# Side-chain swaps in a nanobody against a bacterial ubiquitin-like domain

The target was a ubiquitin-like domain-containing protein from Actinomycetota, or possibly one domain of it. The site comprised a helix, the neighbouring strands and the loops around them.

Target sequence: MSLQAHEEHHVEVVVTFAAAARPYEHEYPKATTVGQVLSDALAAFGIAADGTTRYYLLHDGSEVDAGTFLDDLRGGHGHGHQVKLALRTETISGSR

Starting nanobody: QVQLQESGGGLVQAGGSLRLSCAASGNTSSIAISGWYRQAPGKEREFVASITWGGVTNYADSVKGRFTISRDNAKNTVYLQMNSLKPEDTAVYYCAVIEYRGTELRLKPDYWGQGTQVTVSS

Predicted complex (target, then binder):
């Protein structure tokens, strides 16, 4: 199996987060879901559970459903191996 | 709906080892994060360890280097290998899971097991 064939079956993912000093970077099989990336990124950033914060990923400025495959987010030009995602947060409850 | 069943607890001497198991059943396809928590008498439940679907792990400082979380996706089972046990590890250990919700996660356990007692004697 050539290195090129390996790269065509895998996707390099970069997840940025404004509060993090560096992005989360990981190579996934192309059939990996966005939901898996989200949970992995949260764990890698060390984000503690509080129950009141909604965590989600943006791709090109839009929220992405957790069931979306990484293969569906690639640029579509045959050579794109990277998907860039932005981790966002939103406090669900505005009250104390 | 997810149901969780812990096993593997018991009495062990300080310095010993135990392996806890958490079997998940029901609709397990939405599980994002599995974890272990523990509660000693008179104390609040505290985080011990977690693992994501992708295998990313986190540990409480008090157990890091001694405990290892792992999983077997074919069996829908998560394990906690506890080595170098100390009397202060004595607690009821609970398995918990967090599910995906559409486009998001909230980092709060959605389901809990019934707990398994771990007692470490000096």
């Amino acid at each position: 199996m050539s290195l090129q064939a390996h790269e065509e079956h895998h996707v390099e993912v970069v997840v940025t987060f404004a509060a993090a000093a560096r992005p989360y970077e990981h190579e996934y099989p192309k059939a990996t879901t966005v939901g898996q990336v989200l949970s992995d990124a949260l764990a890698a950033f060390g984000i503690a559970a509080d129950g009141t914060t909604r965590y989600y990923l943006l791709h090109d400025g839009s929220e992405v459903d957790a069931g979306t495959f990484l293969d569906d987010l690639r640029g579509g030009h045959g050579h794109g191996h990277q998907v860039k995602l932005a981790l966002r947060t939103e406090t669900i409850s505005g009250s104390r | 709906q997810v149901q969780l069943q812990e096993s593997g607890g018991g009495l062990v001497q300080a310095g010993g080892s135990l392996r806890l198991s958490c079997a998940a059943s029901g609709n397990t396809s939405s599980i994002a994060i599995s974890g272990w928590y523990r509660q000693a008498p008179g104390k609040e439940r505290e985080f011990v360890a977690s693992i994501t679907w992708g295998g990313v792990t986190n540990y409480a400082d008090s157990v890091k280097g001694r405990f290892t979380i792992s999983r077997d996706n074919a069996k829908n089972t998560v394990y906690l290998q506890m080595n170098s046990l100390k009397p202060e590890d004595t607690a009821v250990y609970y398995c918990a899971v967090i599910e995906y919700r559409g486009t998001e996660l909230r980092l709060k356990p959605d389901y809990w097991g019934q707990g398994t007692q771990v007692t470490v004697s000096s």

All structures and binding effects here were computed rather than measured, so any of them may be mistaken. A script made each design by swapping residues in the best sequence so far, called the parent. Swaps always refer to the nanobody, and numbering runs sequentially along each chain rather than by an antibody scheme.

## 1. A32R

Set against the starting nanobody, the A32R design was predicted to bind less well. The swap put a long, positive side chain in place of a methyl group in CDR1. Neither sequence could be placed reliably on the target, so no contact explained the loss, and alanine stayed.

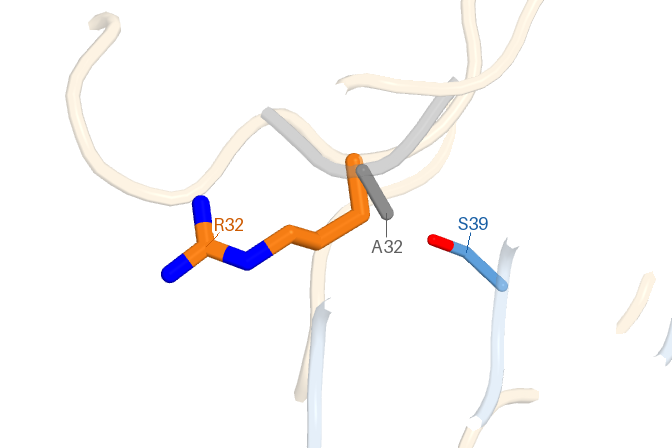
The A32R swap with target S39, showing the old side chain in gray, the new one in orange and the target in blue. Only one of the repeated predictions is pictured each time, with dashes for its possible hydrogen bonds; the text counts only contacts that most of the models share.

## 2. N58G, G102S and T103S

Together, N58G in CDR2 and G102S and T103S in CDR3 were expected to weaken the complex. Adding a glycine to one loop and removing one from another could have altered the flexibility of both. With the binding geometry still uncertain, no single swap could be blamed, and all three were dropped.

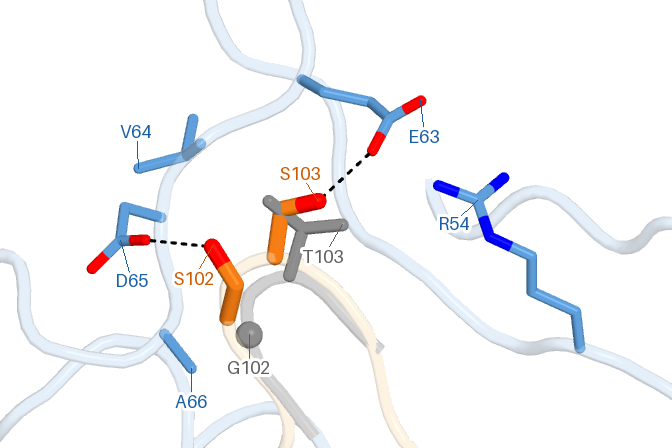
T103S and G102S, with target R54, E63, V64, D65 and A66.

## 3. Y100W

The model estimated that Y100W diminished binding. This CDR3 position stayed aromatic but traded its phenol for a larger indole. There was no dependable complex to show why that mattered, and the parent was kept.

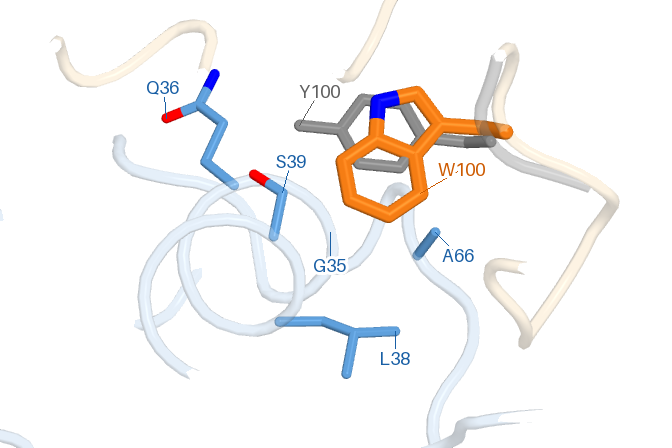
Y100W, with target G35, Q36, L38, S39 and A66.

## 4. Y100L

Modelling suggested that with Y100L the nanobody retained about the same affinity. The aromatic ring therefore seemed dispensable at this stage, although the nanobody still had no settled position on the target. Leucine offered no advantage and was not carried forward.

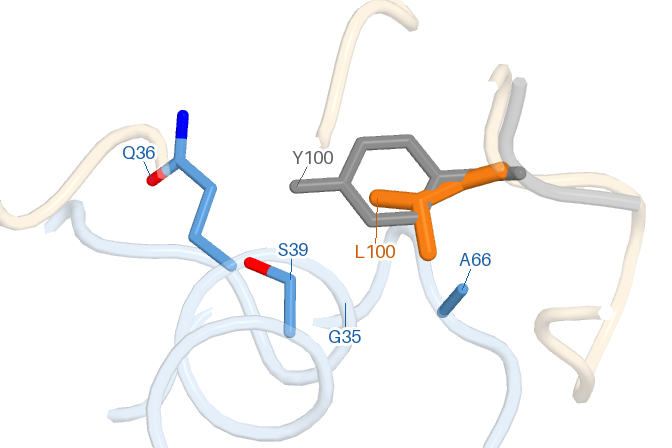
Y100L, with target G35, Q36, S39 and A66.

## 5. T52I and T103Y

The design carrying T52I and T103Y fell below the parent in predicted binding. Two small polar threonines, in CDR2 and CDR3, became bulkier residues. The structures were too uncertain to reveal which swap was responsible, and the starting sequence remained the parent.

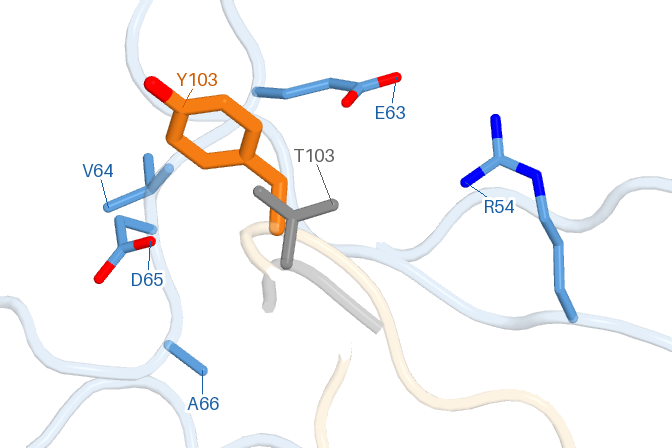
T103Y, with target R54, E63, V64, D65 and A66.

## 6. E104R

E104R, a charge reversal in CDR3, was expected to strengthen the complex. For the first time the nanobody took up a well-defined position. Its new arginine lay against target R54 and Y56 and formed salt bridges with target E63 and E90.

A glutamate in the same place would have faced two like charges, so the swap plausibly turned repulsion into attraction. Arginine also has the length to lie along neighbouring side chains while its tip reaches two carboxylates. This design became the parent.

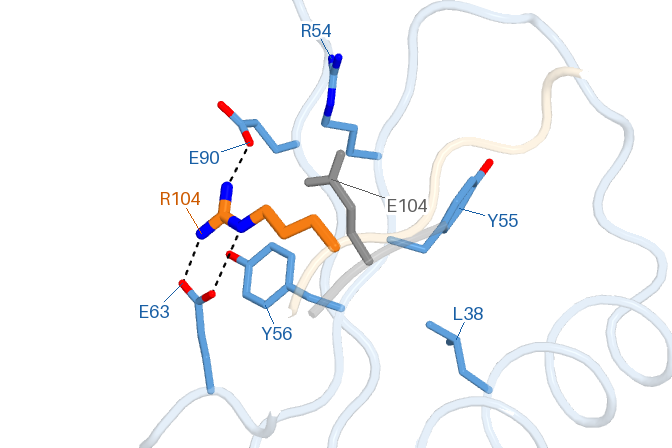
E104R, with target R54, Y56, E63 and E90 among the residues drawn.

## 7. L107I

By the model's estimate, L107I sharply diminished binding. In the parent, this CDR3 leucine nestled against target L42, A49 and Y55, a hydrophobic patch where helix, loop and strand met. With isoleucine, the complex was no longer well defined. The two residues are the same size, but isoleucine branches nearer the backbone, which suggested that shape mattered here as well as hydrophobicity. Leucine stayed.

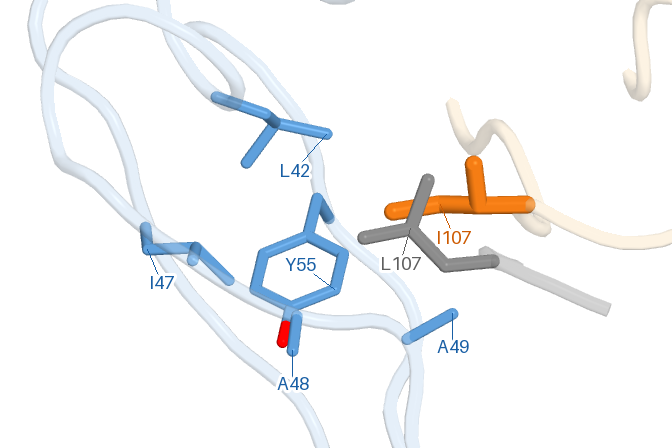
L107I, with target L42, I47, A48, A49 and Y55.

## 8. T52M

Modelling suggested that T52M cost the nanobody much of its affinity. The CDR2 threonine had rested against S39 and D40 on the target helix and hydrogen-bonded to D40, whereas the methionine design could not be placed reliably. Methionine lacks the hydroxyl and needs more room, so it probably suited this close polar contact poorly. The swap was discarded.

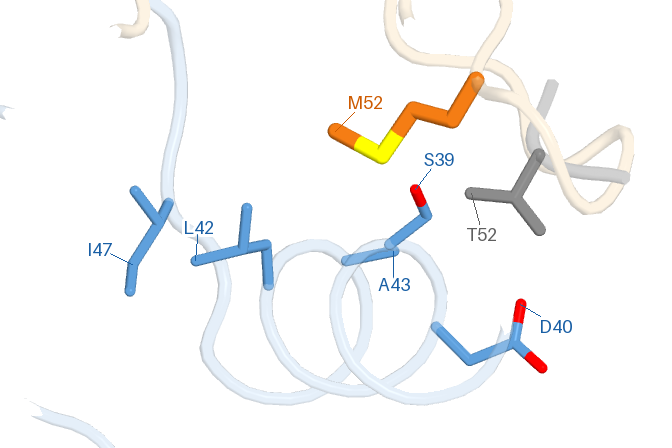
T52M, with target S39, D40, L42, A43 and I47.

## 9. G54L and R104Y

Compared with the parent, the design with G54L and R104Y was predicted to bind better. In CDR2, glycine had only grazed target D40, while leucine reached target Y28, Q36 and D40. In CDR3, tyrosine kept the contact with target R54 but gave up Y56 and both salt bridges.

Elsewhere, nanobody Y100 gained a hydrogen bond to the backbone of target G35, nanobody L105 gained contacts with target S39 and L42, and nanobody T52 lost its packing against target D40. The added leucine surface may have outweighed the lost charge pairs, but neither swap was tested alone. Both went into the new parent.

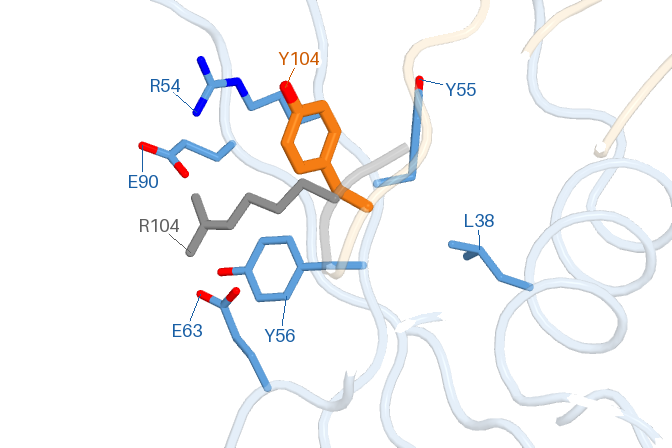
R104Y, with target R54, Y55, Y56, E63 and E90 among the residues drawn.

## 10. L54K

L54K was expected to weaken the complex. Leucine had lain against target Y28, Q36 and D40, and with lysine no reliable arrangement emerged. Although lysine might in principle have paired with target D40, a branched nonpolar group apparently suited the surface beside target Y28 better than a flexible, charged one. Leucine was retained.

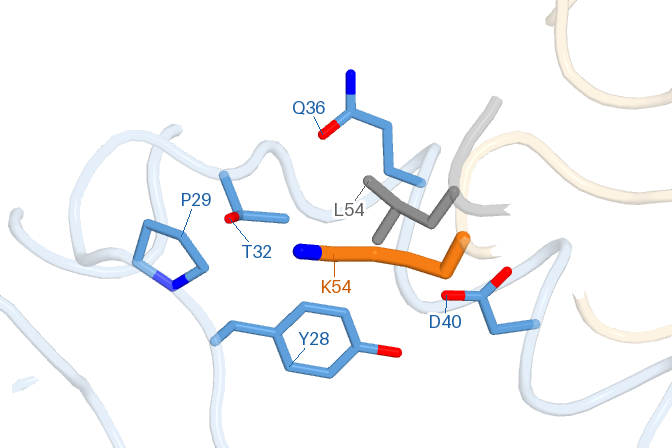
L54K, with target Y28, P29, T32, Q36 and D40.

## 11. S30R, Y104R and L105F

The model estimated that S30R, Y104R and L105F together greatly boosted binding. In CDR1, serine had made no consistent contact, whereas R30 met target T33 and F69 and hydrogen-bonded to the backbone of target G67. The restored R104 exchanged tyrosine's contact with target R54 for one with Y56, and recovered the salt bridges to E63 and E90.

Nanobody L105 had touched target L38, S39 and L42, while phenylalanine lay among L38, Y55, Y56 and A66, largely nonpolar company for a ring. Its main-chain hydrogen bond to target Y55 persisted. CDR1 also engaged target Q36 through A32 and the backbones of S29 and I31, while nanobody Y100 lost its hydrogen bonds to target G35 and Q36 and its contact with target A66. Any of the three swaps could have contributed, and all were carried forward.

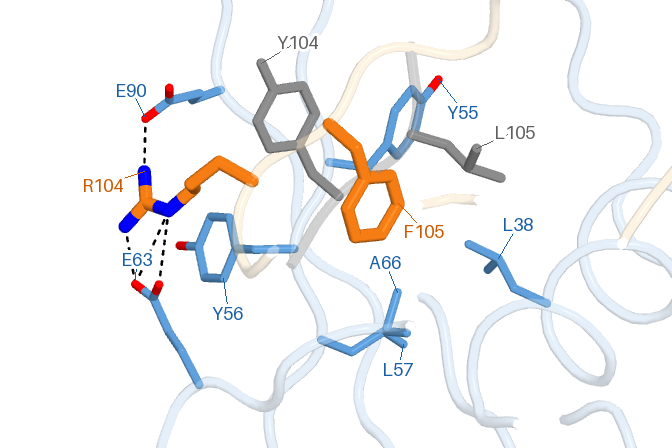
L105F and Y104R, with target residues including L38, Y55, Y56, E63, A66 and E90.

## 12. T103S

With T103S, the nanobody lost a great deal of its modelled affinity. The threonine had leaned on D65 in a target loop, and the serine design had no dependable placement. Only a methyl group was removed, which may have supplied packing or restrained CDR3, but that contact hardly explained so large an effect. The parent was unchanged.

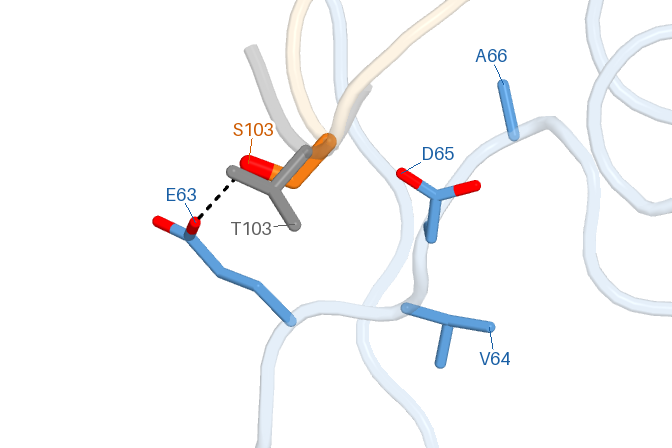
T103S, with target E63, V64, D65 and A66.

## 13. F105W and L107Y

Set beside the parent, the design with F105W and L107Y was far inferior in predicted binding. Tryptophan kept the main-chain bond to target Y55 and the contact with L38, but exchanged packing against Y55, Y56 and A66 for S39 and L42. Tyrosine kept leucine's target partners, L42, A49 and Y55, and added I47 and A48. It also hydrogen-bonded to the backbone of target I47 and made main-chain bonds with target D50 and G51.

Meanwhile, nanobody S29 lost its bond to target Q36, and R30 let go of target G67 and F69. The two larger residues may have been accommodated at the expense of the fit elsewhere, so their added contacts were a poor guide to the outcome. Neither swap was kept.

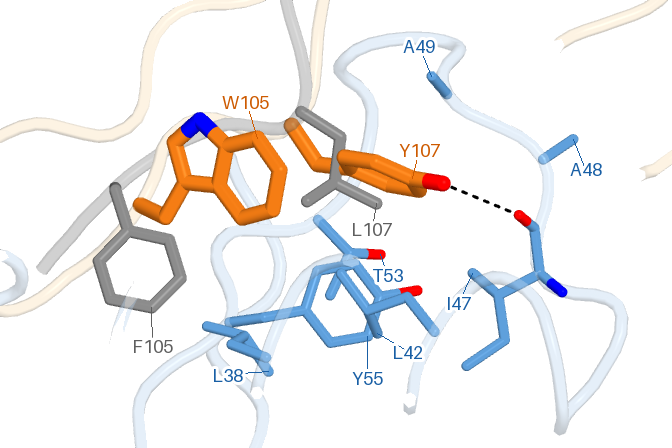
L107Y and F105W, with target L38, L42, I47, A48, A49, T53 and Y55.

## 14. W53E

W53E in CDR2 was expected to strengthen the complex. Tryptophan had covered target Y28, T32 and Q36, with its backbone hydrogen-bonded to target S39 and D40. Glutamate simply hydrogen-bonded to target Q36, and the nanobody shifted.

Its framework F47 now met target A48, its L54 met target Q36 and its V56 met target D40, while CDR1 lost the S29 bond to target Q36 and the R30 contacts with target G67 and F69. Removing the bulky ring perhaps let the neighbours settle more favourably. The same CDR1 contacts had vanished in design 13, so their loss alone was unlikely to explain that result. W53E joined the parent.

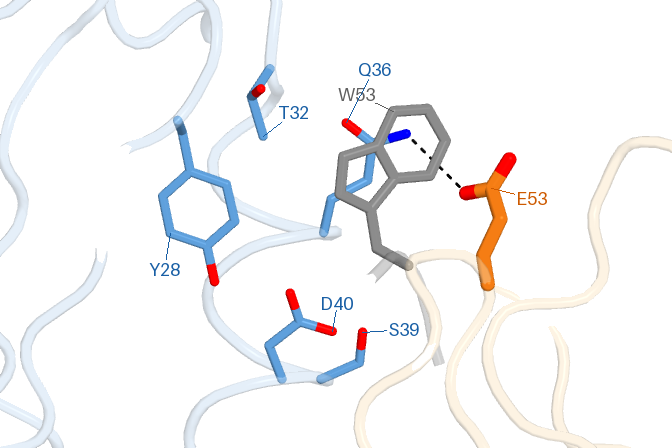
W53E, with target Y28, T32, Q36, S39 and D40.

## 15. L54K

The model estimated that L54K, now next to nanobody E53, severely diminished binding. Leucine had been lying against target Y28 and Q36, and lysine again left the complex undefined. A loss in two different parents supported the inference that this position favoured nonpolar packing over a positive charge. Leucine stayed.

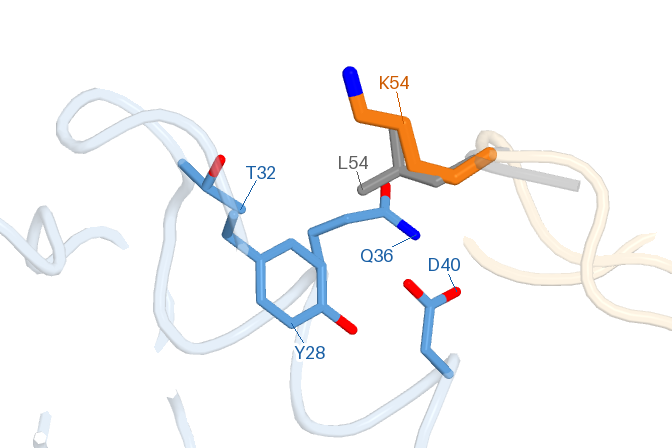
L54K, with target Y28, T32, Q36 and D40.

## 16. T57V and R104L

Modelling suggested a large loss of affinity with T57V and R104L. The CDR2 threonine had only brushed target A43, whereas arginine had lain against target R54, Y56 and E63 and formed salt bridges with E63 and E90. The new design could not be positioned reliably.

Losing the charge pairs seemed the likelier cause, although valine was not tested alone. Design 9 had improved without them, but with tyrosine at this position and G54L added alongside. Both swaps were dropped.

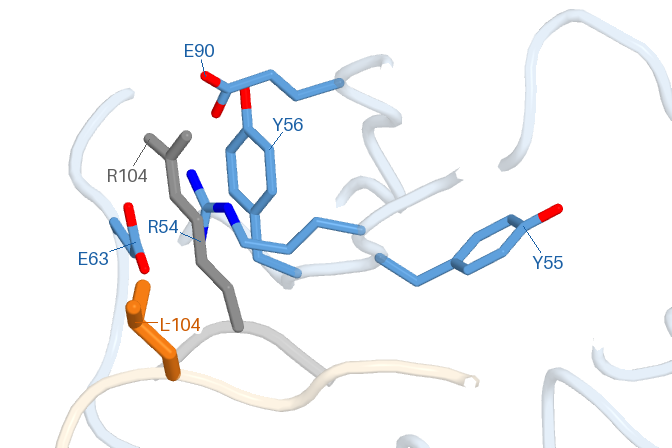
R104L, with target R54, Y55, Y56, E63 and E90.

## 17. T57M

In predicted binding, the T57M design was about level with the parent. Methionine, like threonine, made only glancing contact with target A43, consistent with a position at the rim that had room for a longer side chain but little use for it. The parent was kept.

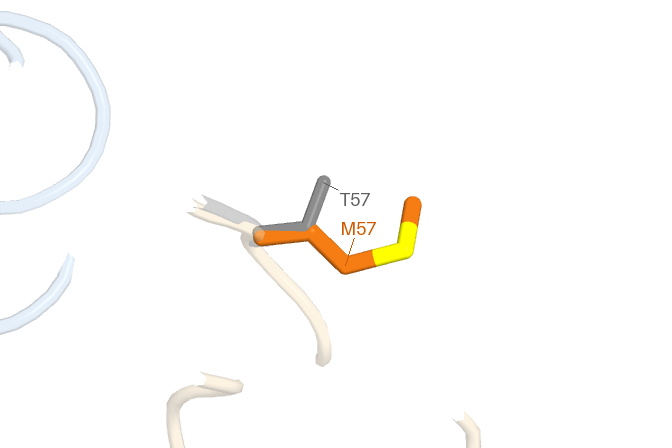
T57M, with no target residue near enough to be drawn.

## What the predictions favoured

The best design overall was design 14, which carried S30R, W53E, G54L, E104R and L105F. It was predicted to bind far better than the starting nanobody, through a confidently modelled interface.

Final nanobody: QVQLQESGGGLVQAGGSLRLSCAASGNTSRIAISGWYRQAPGKEREFVASITELGVTNYADSVKGRFTISRDNAKNTVYLQMNSLKPEDTAVYYCAVIEYRGTRFRLKPDYWGQGTQVTVSS

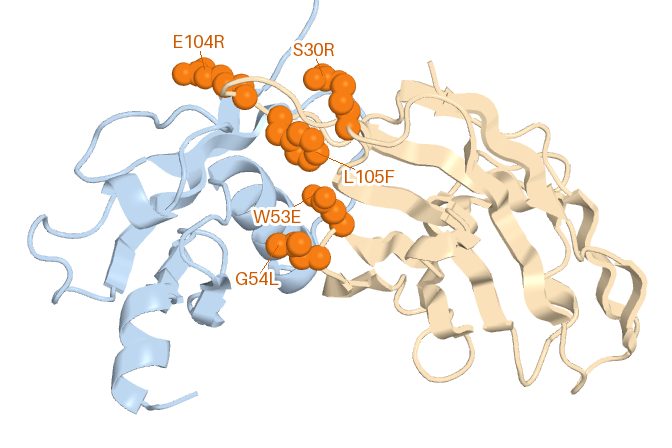
The whole final complex, with the target in pale blue, the nanobody in pale orange and the side chains that differ from the start as orange spheres.

In CDR3, the predictions favoured arginine at 104 to pair with target E63 and E90, and threonine at 103 against target E63 and D65. Beside these they favoured hydrophobic side chains of a particular shape, with leucine at 107 in the patch formed by target L42, I47, A48, A49 and Y55. Phenylalanine at 105 ended up against target L38 and L42, with a main-chain bond to Y55, although its benefit was never isolated. The same caveat applied to nanobody R30, which was not among the final contacts.

In CDR2, facing the target helix, they favoured a small hydroxyl-bearing residue at 52 for target D40, glutamate over tryptophan at 53 near target Q36, and leucine at 54 beside target Y28. Nanobody position 57 appeared to contribute little.

The predictions argued against glutamate at nanobody position 104, lysine at 54, methionine at 52 and larger aromatics at 105 and 107 together. They also warned against assuming that conservative swaps were safe, since L107I and T103S each brought a large computed loss.